# Fitting an antibody to a C-type lysozyme inhibitor

How does an antibody grip a surface where oily side chains, charged groups and exposed backbone lie side by side? Covering the oily parts is generally favorable, but every polar group that loses its water needs a new partner. That is the problem posed by this target, a C-type lysozyme inhibitor domain-containing protein from Neisseriaceae.

Target sequence: MKHIASILLLALGMTAQATYAAPAKDLPLDDTNCIAQPLTVKRGETYHFRNTAGNVVLTIRPVSPDIIVKGPDGKRIALEKGTDIENGDGFSFADLDRKGRYSITFPRAGKVEQLCVNAAG

Starting antibody Fv: VH: QVQLVQSGAEVKKPGSSVKVSCKASGYTDNGLDISWVRQAPGQGLEYLGYIYSSISLVNYNEKFKGRVTITADKSTSTAYMELSSLRSEDTAVYYCARHRGPGMRHGGLDVWGQGTMVTVSS VL: DVVMTQSPLSLPVTLGQPASISCRSSQSLVDGDGKTNLNWFQQRPGQSPRRLIYKVSNRDSGVPDRFSGSGSGTDFTLKISRVEAEDVGVYYCMQKLGSSITFGQGTKLEIK

Every structure and outcome here is computed, and none rests on a binding measurement. Antibody residues carry a VH or VL label, and unlabelled residues belong to the target. Numbering is sequential along each chain.

At the start, CDR-H2 pairs backbone to backbone with target T83 and I85, while VH L57 rests against F91 and F93. From CDR-H3, VH R100 forms a salt bridge with D95. Each step modifies the parent sequence, meaning the best design so far, and is compared with it.

## The surface around target D95

Problem: VH Y52 hydrogen-bonds to target D95. What does VH Y52→R do?

Solution: It is expected to enhance affinity, and it enters the parent sequence. The arginine forms a salt bridge with D95, probably a better match for a carboxylate than a neutral hydroxyl offers. VH R105 also engages D95, and VH I55 reaches F93.

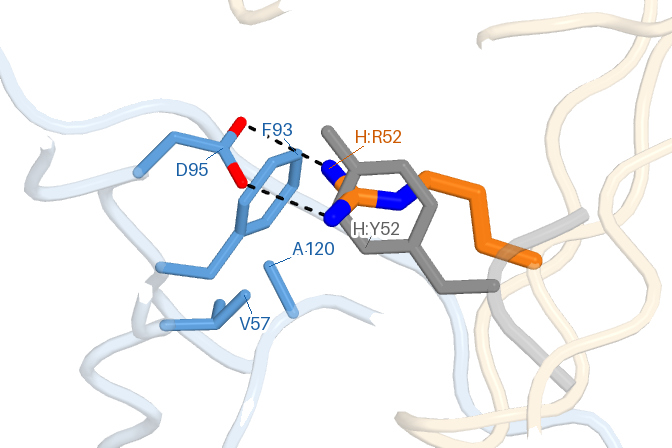
VH Y52→R near V57, F93 and D95, with the old side chain gray, the new one orange and target residues blue. The close-ups each come from a single predicted structure, whose polar contacts are dashed; some don't hold up in repeat predictions, and the text doesn't count them.

Problem: VH Y50 grazes F93, VH R105 contacts D95 and D97, and VL G32 brushes A78. How does VH Y50→F + VH R105→V + VL G32→F fare?

Solution: The combination is predicted to destabilize the complex and is dropped. VL F32 settles against A78, but neither new VH residue holds a steady contact. Losing the arginine beside two aspartates may outweigh that packing and a new salt bridge from VL K35 to D97.

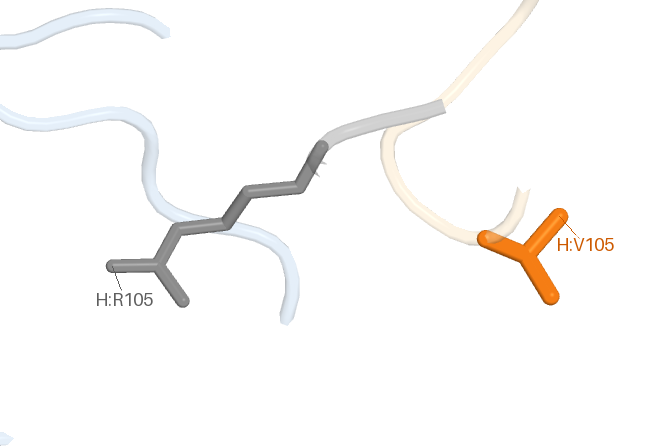
VH R105→V, with the old binder overlaid on the new pose.

## CDR-H2 and the target strands

Problem: VH S56 pairs with the I85 backbone, VH D33 has no steady target contact, and VL G98 skims E80. What follows from VH D33→T + VH S56→T + VL G98→I?

Solution: Affinity is expected to fall, so the parent sequence stands. VH T56 keeps the pairing and adds a hydrogen bond to R61. However, VH R100 and VH R105 lose their bonds to D95, a plausible source of the penalty.

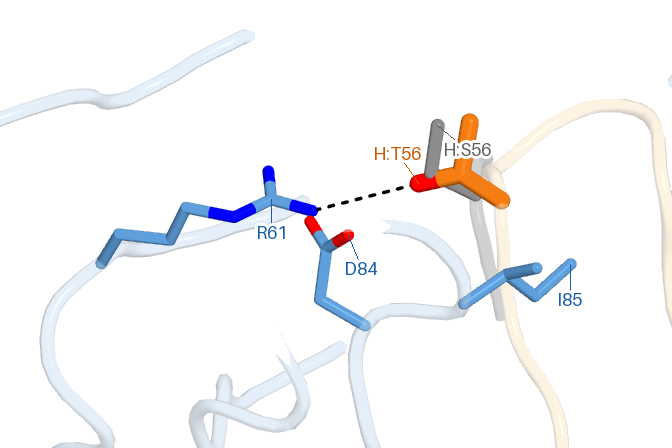
VH S56→T with target R61, D84 and I85.

Problem: VH I55 lies against V57, T59 and F93, and its backbone bonds to R61. VH S54 lacks a steady partner, and VL G98 skims E80. What about VH S54→F + VH I55→V + VL G98→Q?

Solution: This step is expected to reduce affinity and is set aside. VH F54 finds A120 and G121, but the shorter VH V55 retains only V57, and VL K96 loses a salt bridge to E80. Thinner coverage of the hydrophobic patch may contribute.

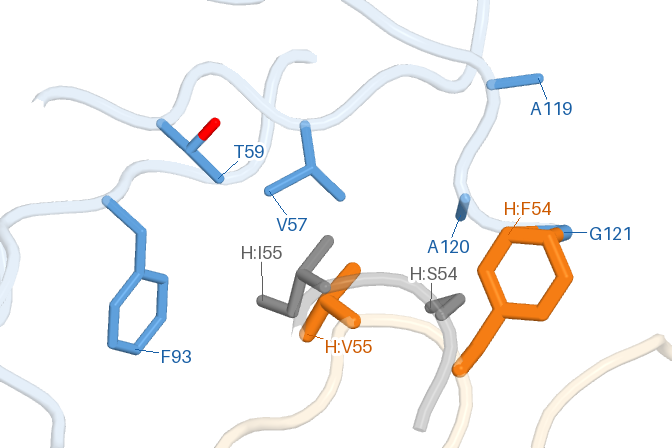
VH I55→V + VH S54→F with target V57, T59, F93, A120 and G121.

Problem: VH L57 covers G82, F91 and F93, while VH G103 and VL G98 lightly touch N55 and E80, respectively. How does the complex respond to VH L57→I + VH G103→T + VL G98→Y?

Solution: It is predicted to be less stable, and nothing carries forward. VL Y98 meets A78 and E80, but the pose shifts, VH I57 misses G82, and VH R100 loses its bridge to D95. Altered branching or extra bulk at the glycines could explain the movement.

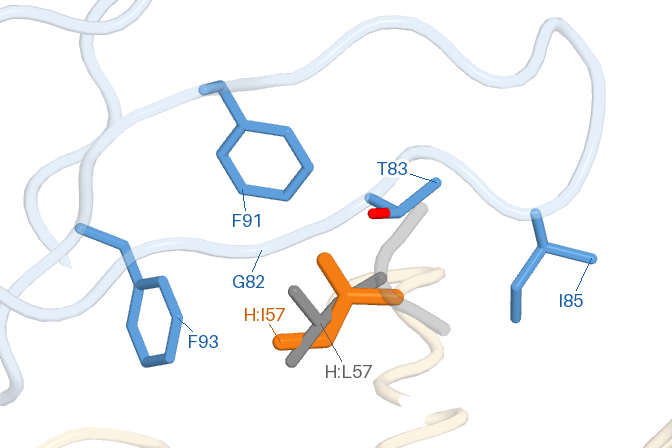
VH L57→I with target G82, F91 and F93.

## The rim and the light-chain loops

Problem: Neither VH N30 nor VH S54 steadily touches the target, and VL G32 only brushes A78. What is the effect of VH N30→T + VH S54→D + VL G32→S?

Solution: Together they are predicted to stabilize the complex, and all three join the parent sequence. VL S32 hydrogen-bonds to the backbone of R76 and A78, while VH T30 and VH D54 graze the target's C-terminal end. VH S56 gains bonds to D84 and I85. The added polar contacts probably help, though no substitution can be credited alone.

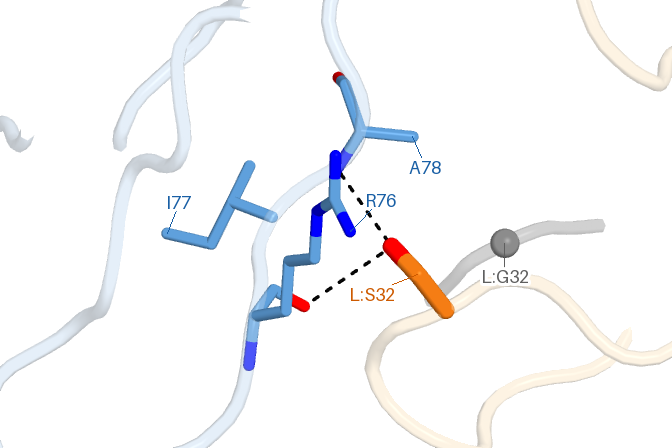
VL G32→S with target R76, I77 and A78.

Problem: In this parent sequence, VL K96 makes no steady target contact. Does VL K96→Y matter?

Solution: Reduced affinity is expected, so lysine stays. The tyrosine finds no partner either, while VH S56 and VH R105 lose hydrogen bonds. The effect may be indirect, or a positive charge near E80 may help even without a persistent salt bridge.

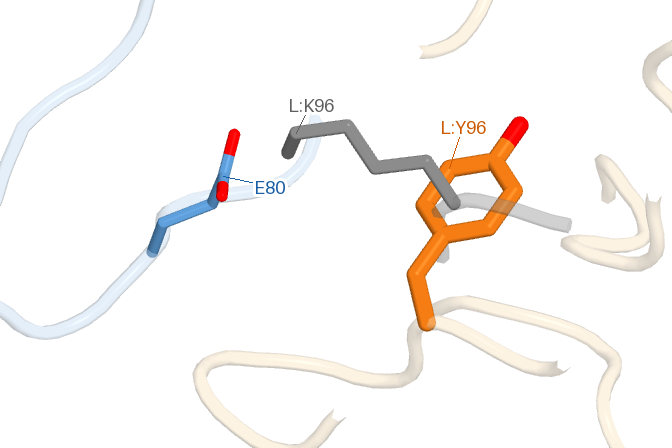
VL K96→Y with target E80.

## CDR-H2 and its neighboring loops

Problem: VH S56 now bonds to D84 as well as the I85 backbone. What happens with VH S56→N?

Solution: Predicted affinity is essentially unchanged, and the parent sequence keeps serine. Asparagine preserves the backbone pairing and the D84 bond, trading an additional bond to I85 for packing against I85 and E86. The exchange appears roughly even.

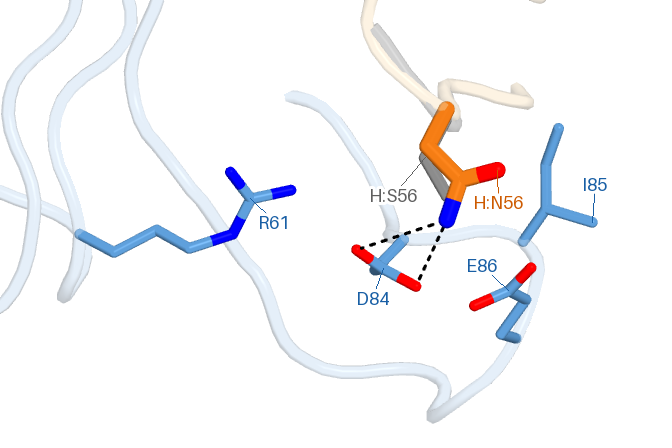
VH S56→N with target D84, I85 and E86.

Problem: VH R52 bridges to D95, VH G103 sits just within reach of N55, D95, D97 and A120, and VL G98 skims E80. Where does VH R52→L + VH G103→Y + VL G98→K lead?

Solution: It is predicted to destabilize the complex severely and is discarded. The model yields no reliable pose, so new contacts cannot be read. Removing a partner of D95 and crowding the glycine positions are both possible causes.

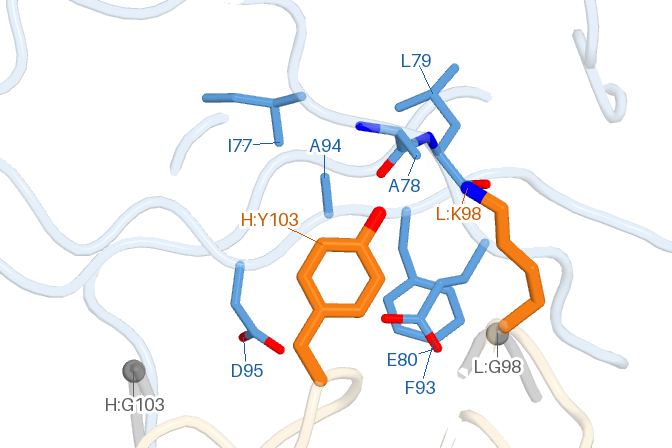
VH G103→Y + VL G98→K overlaid on the earlier pose, with target A78, E80, F93 and D95.

Problem: VH S56 bonds to D84 and I85, VH L57 covers G82, F91 and F93, and VH R100 bridges to E80 and D95. What does VH S56→M + VH L57→H + VH R100→Y do?

Solution: A large drop in affinity is expected, leaving the parent sequence unchanged. VH M56 keeps the backbone pairing and VH H57 keeps leucine's neighbors, but VH Y100 hardly reaches D95. The lost salt bridges are a likely cost, and polar histidine may suit the aromatic patch less well.

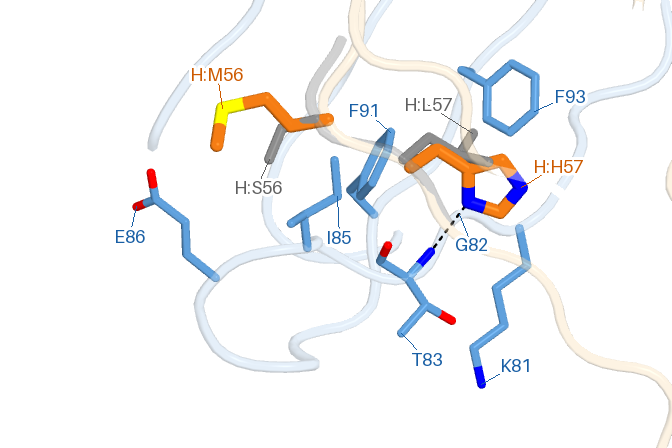
VH L57→H + VH S56→M with target T83, I85, F91 and F93.

## CDR-L1 and the strand edge

Problem: VL D31 makes only glancing contact with A78. How does VL D31→I fare?

Solution: The substitution is expected to reduce affinity and is not kept. Isoleucine has no steady contact, VH S56 loses hydrogen bonds, and VH R100 loses its D95 bridge. Local contacts do not explain these distant changes.

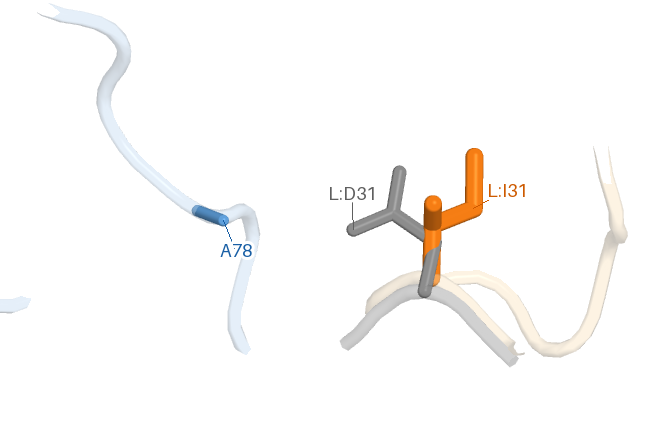
VL D31→I with target A78.

Problem: VH V58 pairs with the T83 backbone and leans on I85. VH N59 bonds to the backbone of K81, and VL S32 to that of R76 and A78. What comes of VH V58→N + VH N59→A + VL S32→D?

Solution: Strong destabilization is predicted, and the variant is dropped. Some packing survives, but all those hydrogen bonds disappear. This suggests that bonds to the target's backbone help align the antibody, although the individual costs cannot be separated.

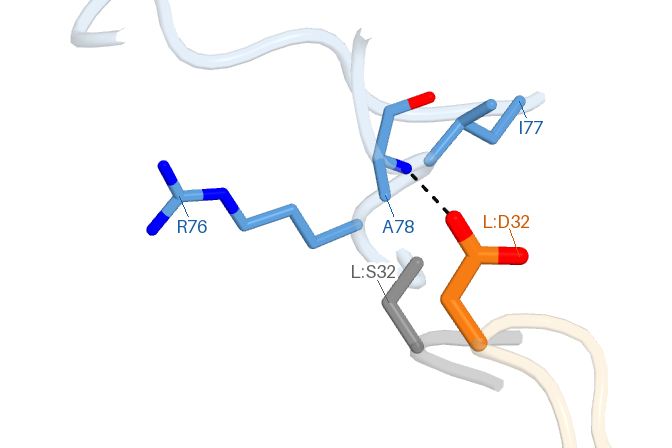
VL S32→D with target R76, I77 and A78.

## CDR-H3 and its surroundings

Problem: VH G31 has no steady partner, VH R52 bridges to D95, and VH G103 lightly touches D95 and nearby residues. What results from VH G31→T + VH R52→W + VH G103→I?

Solution: This set is expected to reduce affinity sharply, so the parent sequence holds. VH W52 lies against V57 and A120, and VH I103 against E80, F93 and D95. Yet D95 loses its bridges to both arginines. Covering a carboxylate with hydrocarbon while removing its countercharges is probably expensive.

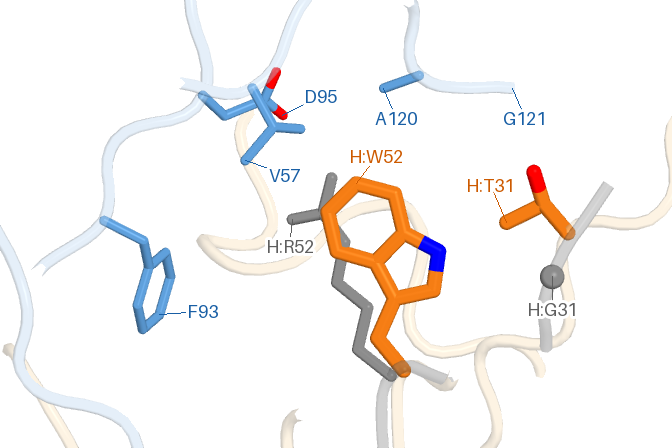
VH R52→W + VH G31→T with target V57, D95, A120 and G121.

Problem: VH R105 rests on I77 and bonds to the A78 backbone, while VH D54 grazes A120 and VH G103 brushes the D95 region. How does VH D54→S + VH G103→R + VH R105→G compare?

Solution: The complex is predicted to lose stability, and the step is rejected. Neither new CDR-H3 residue holds a target contact, and VH I55 slips off F91. An arginine's placement seems to matter beyond the charge it adds to the loop.

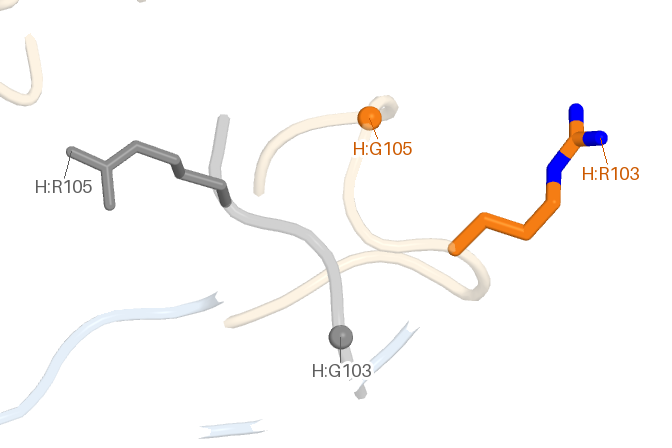
VH R105→G + VH G103→R, with the old binder overlaid on the new pose.

Problem: VH S56 bonds to D84 and I85, VH P102 rests against G121, and VH G103 brushes the D95 region. What follows from VH S56→N + VH P102→L + VH G103→S?

Solution: Enhanced affinity is expected, and all three enter the parent sequence. VH N56 pairs with and leans on I85. Neither VH L102 nor VH S103 steadily touches the target, but VH M104 now covers D95 and D97, and VH R105 bridges to D97. Hydrogen bonds to R76, A78 and D84 are lost. Since VH S56→N alone changes little, a rearranged CDR-H3 is a plausible explanation.

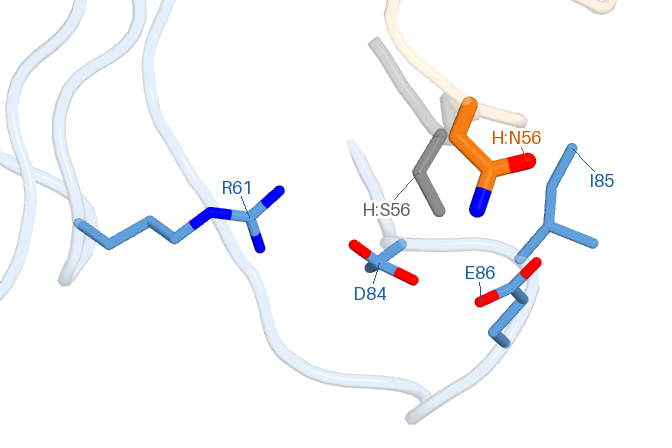
VH S56→N with target R61, D84, I85 and E86.

## The target's C-terminal end

Problem: VH T30 grazes G121, VH D54 sits against it, and VL S99 skims K81. What does VH T30→H + VH D54→W + VL S99→I do?

Solution: It is predicted to destabilize the complex and is not adopted. VH W54 spreads over V57, N118, A119 and A120, but VH I55 loses F91 and F93. The large ring may gain its peripheral contacts at the expense of central packing.

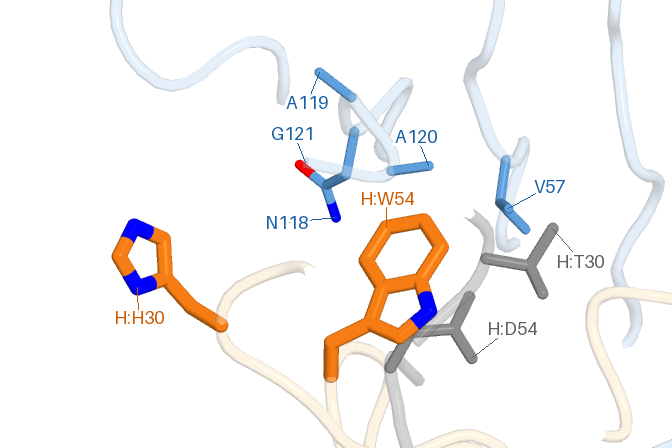
VH D54→W + VH T30→H with target V57, N118, A119, A120 and G121.

## What this target wants from a binder

The best design overall: VH: QVQLVQSGAEVKKPGSSVKVSCKASGYTDTGLDISWVRQAPGQGLEYLGYIRSDINLVNYNEKFKGRVTITADKSTSTAYMELSSLRSEDTAVYYCARHRGLSMRHGGLDVWGQGTMVTVSS VL: DVVMTQSPLSLPVTLGQPASISCRSSQSLVDSDGKTNLNWFQQRPGQSPRRLIYKVSNRDSGVPDRFSGSGSGTDFTLKISRVEAEDVGVYYCMQKLGSSITFGQGTKLEIK

It carries VH N30→T + VH Y52→R + VH S54→D + VH S56→N + VH P102→L + VH G103→S + VL G32→S. Together these are expected to enhance affinity greatly over the start, and the interface is modelled with confidence.

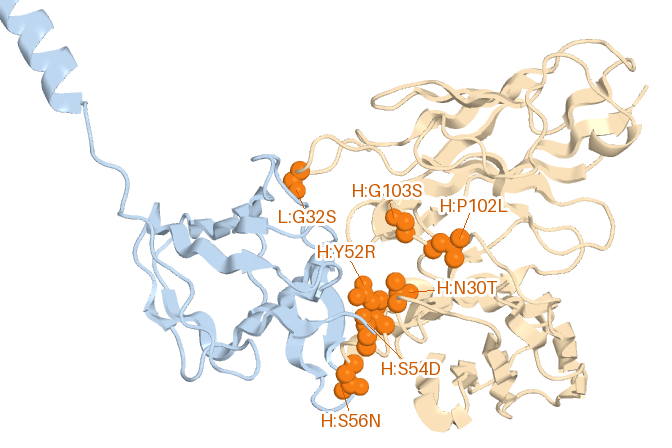
The final complex, with the target pale blue, the binder pale orange and side chains that differ from the start as orange spheres.

The predictions favor well-placed positive charges against the target's acids. VH R52 and VH R100 meet D95, VH R105 meets D97, and VL K96 meets E80. Single substitutions support the choices at VH 52 and VL 96, while the evidence for the others comes from combinations.

They also favor medium-sized aliphatic side chains, VH I55 and VH L57, over F91 and F93. Alongside these, VH N56, VH V58 and VH N59 hydrogen-bond to the backbone of I85, T83 and K81. Either serine or asparagine serves at VH 56, and small polar residues appear to suit the rim, including VL D31 despite its scant contact.

What the predictions advise against is exchanging the arginines at D95 for uncharged bulk, disturbing the backbone pairing, or adding large rim residues that displace central contacts. On this surface, a new contact has to be weighed against whatever the rest of the interface gives up.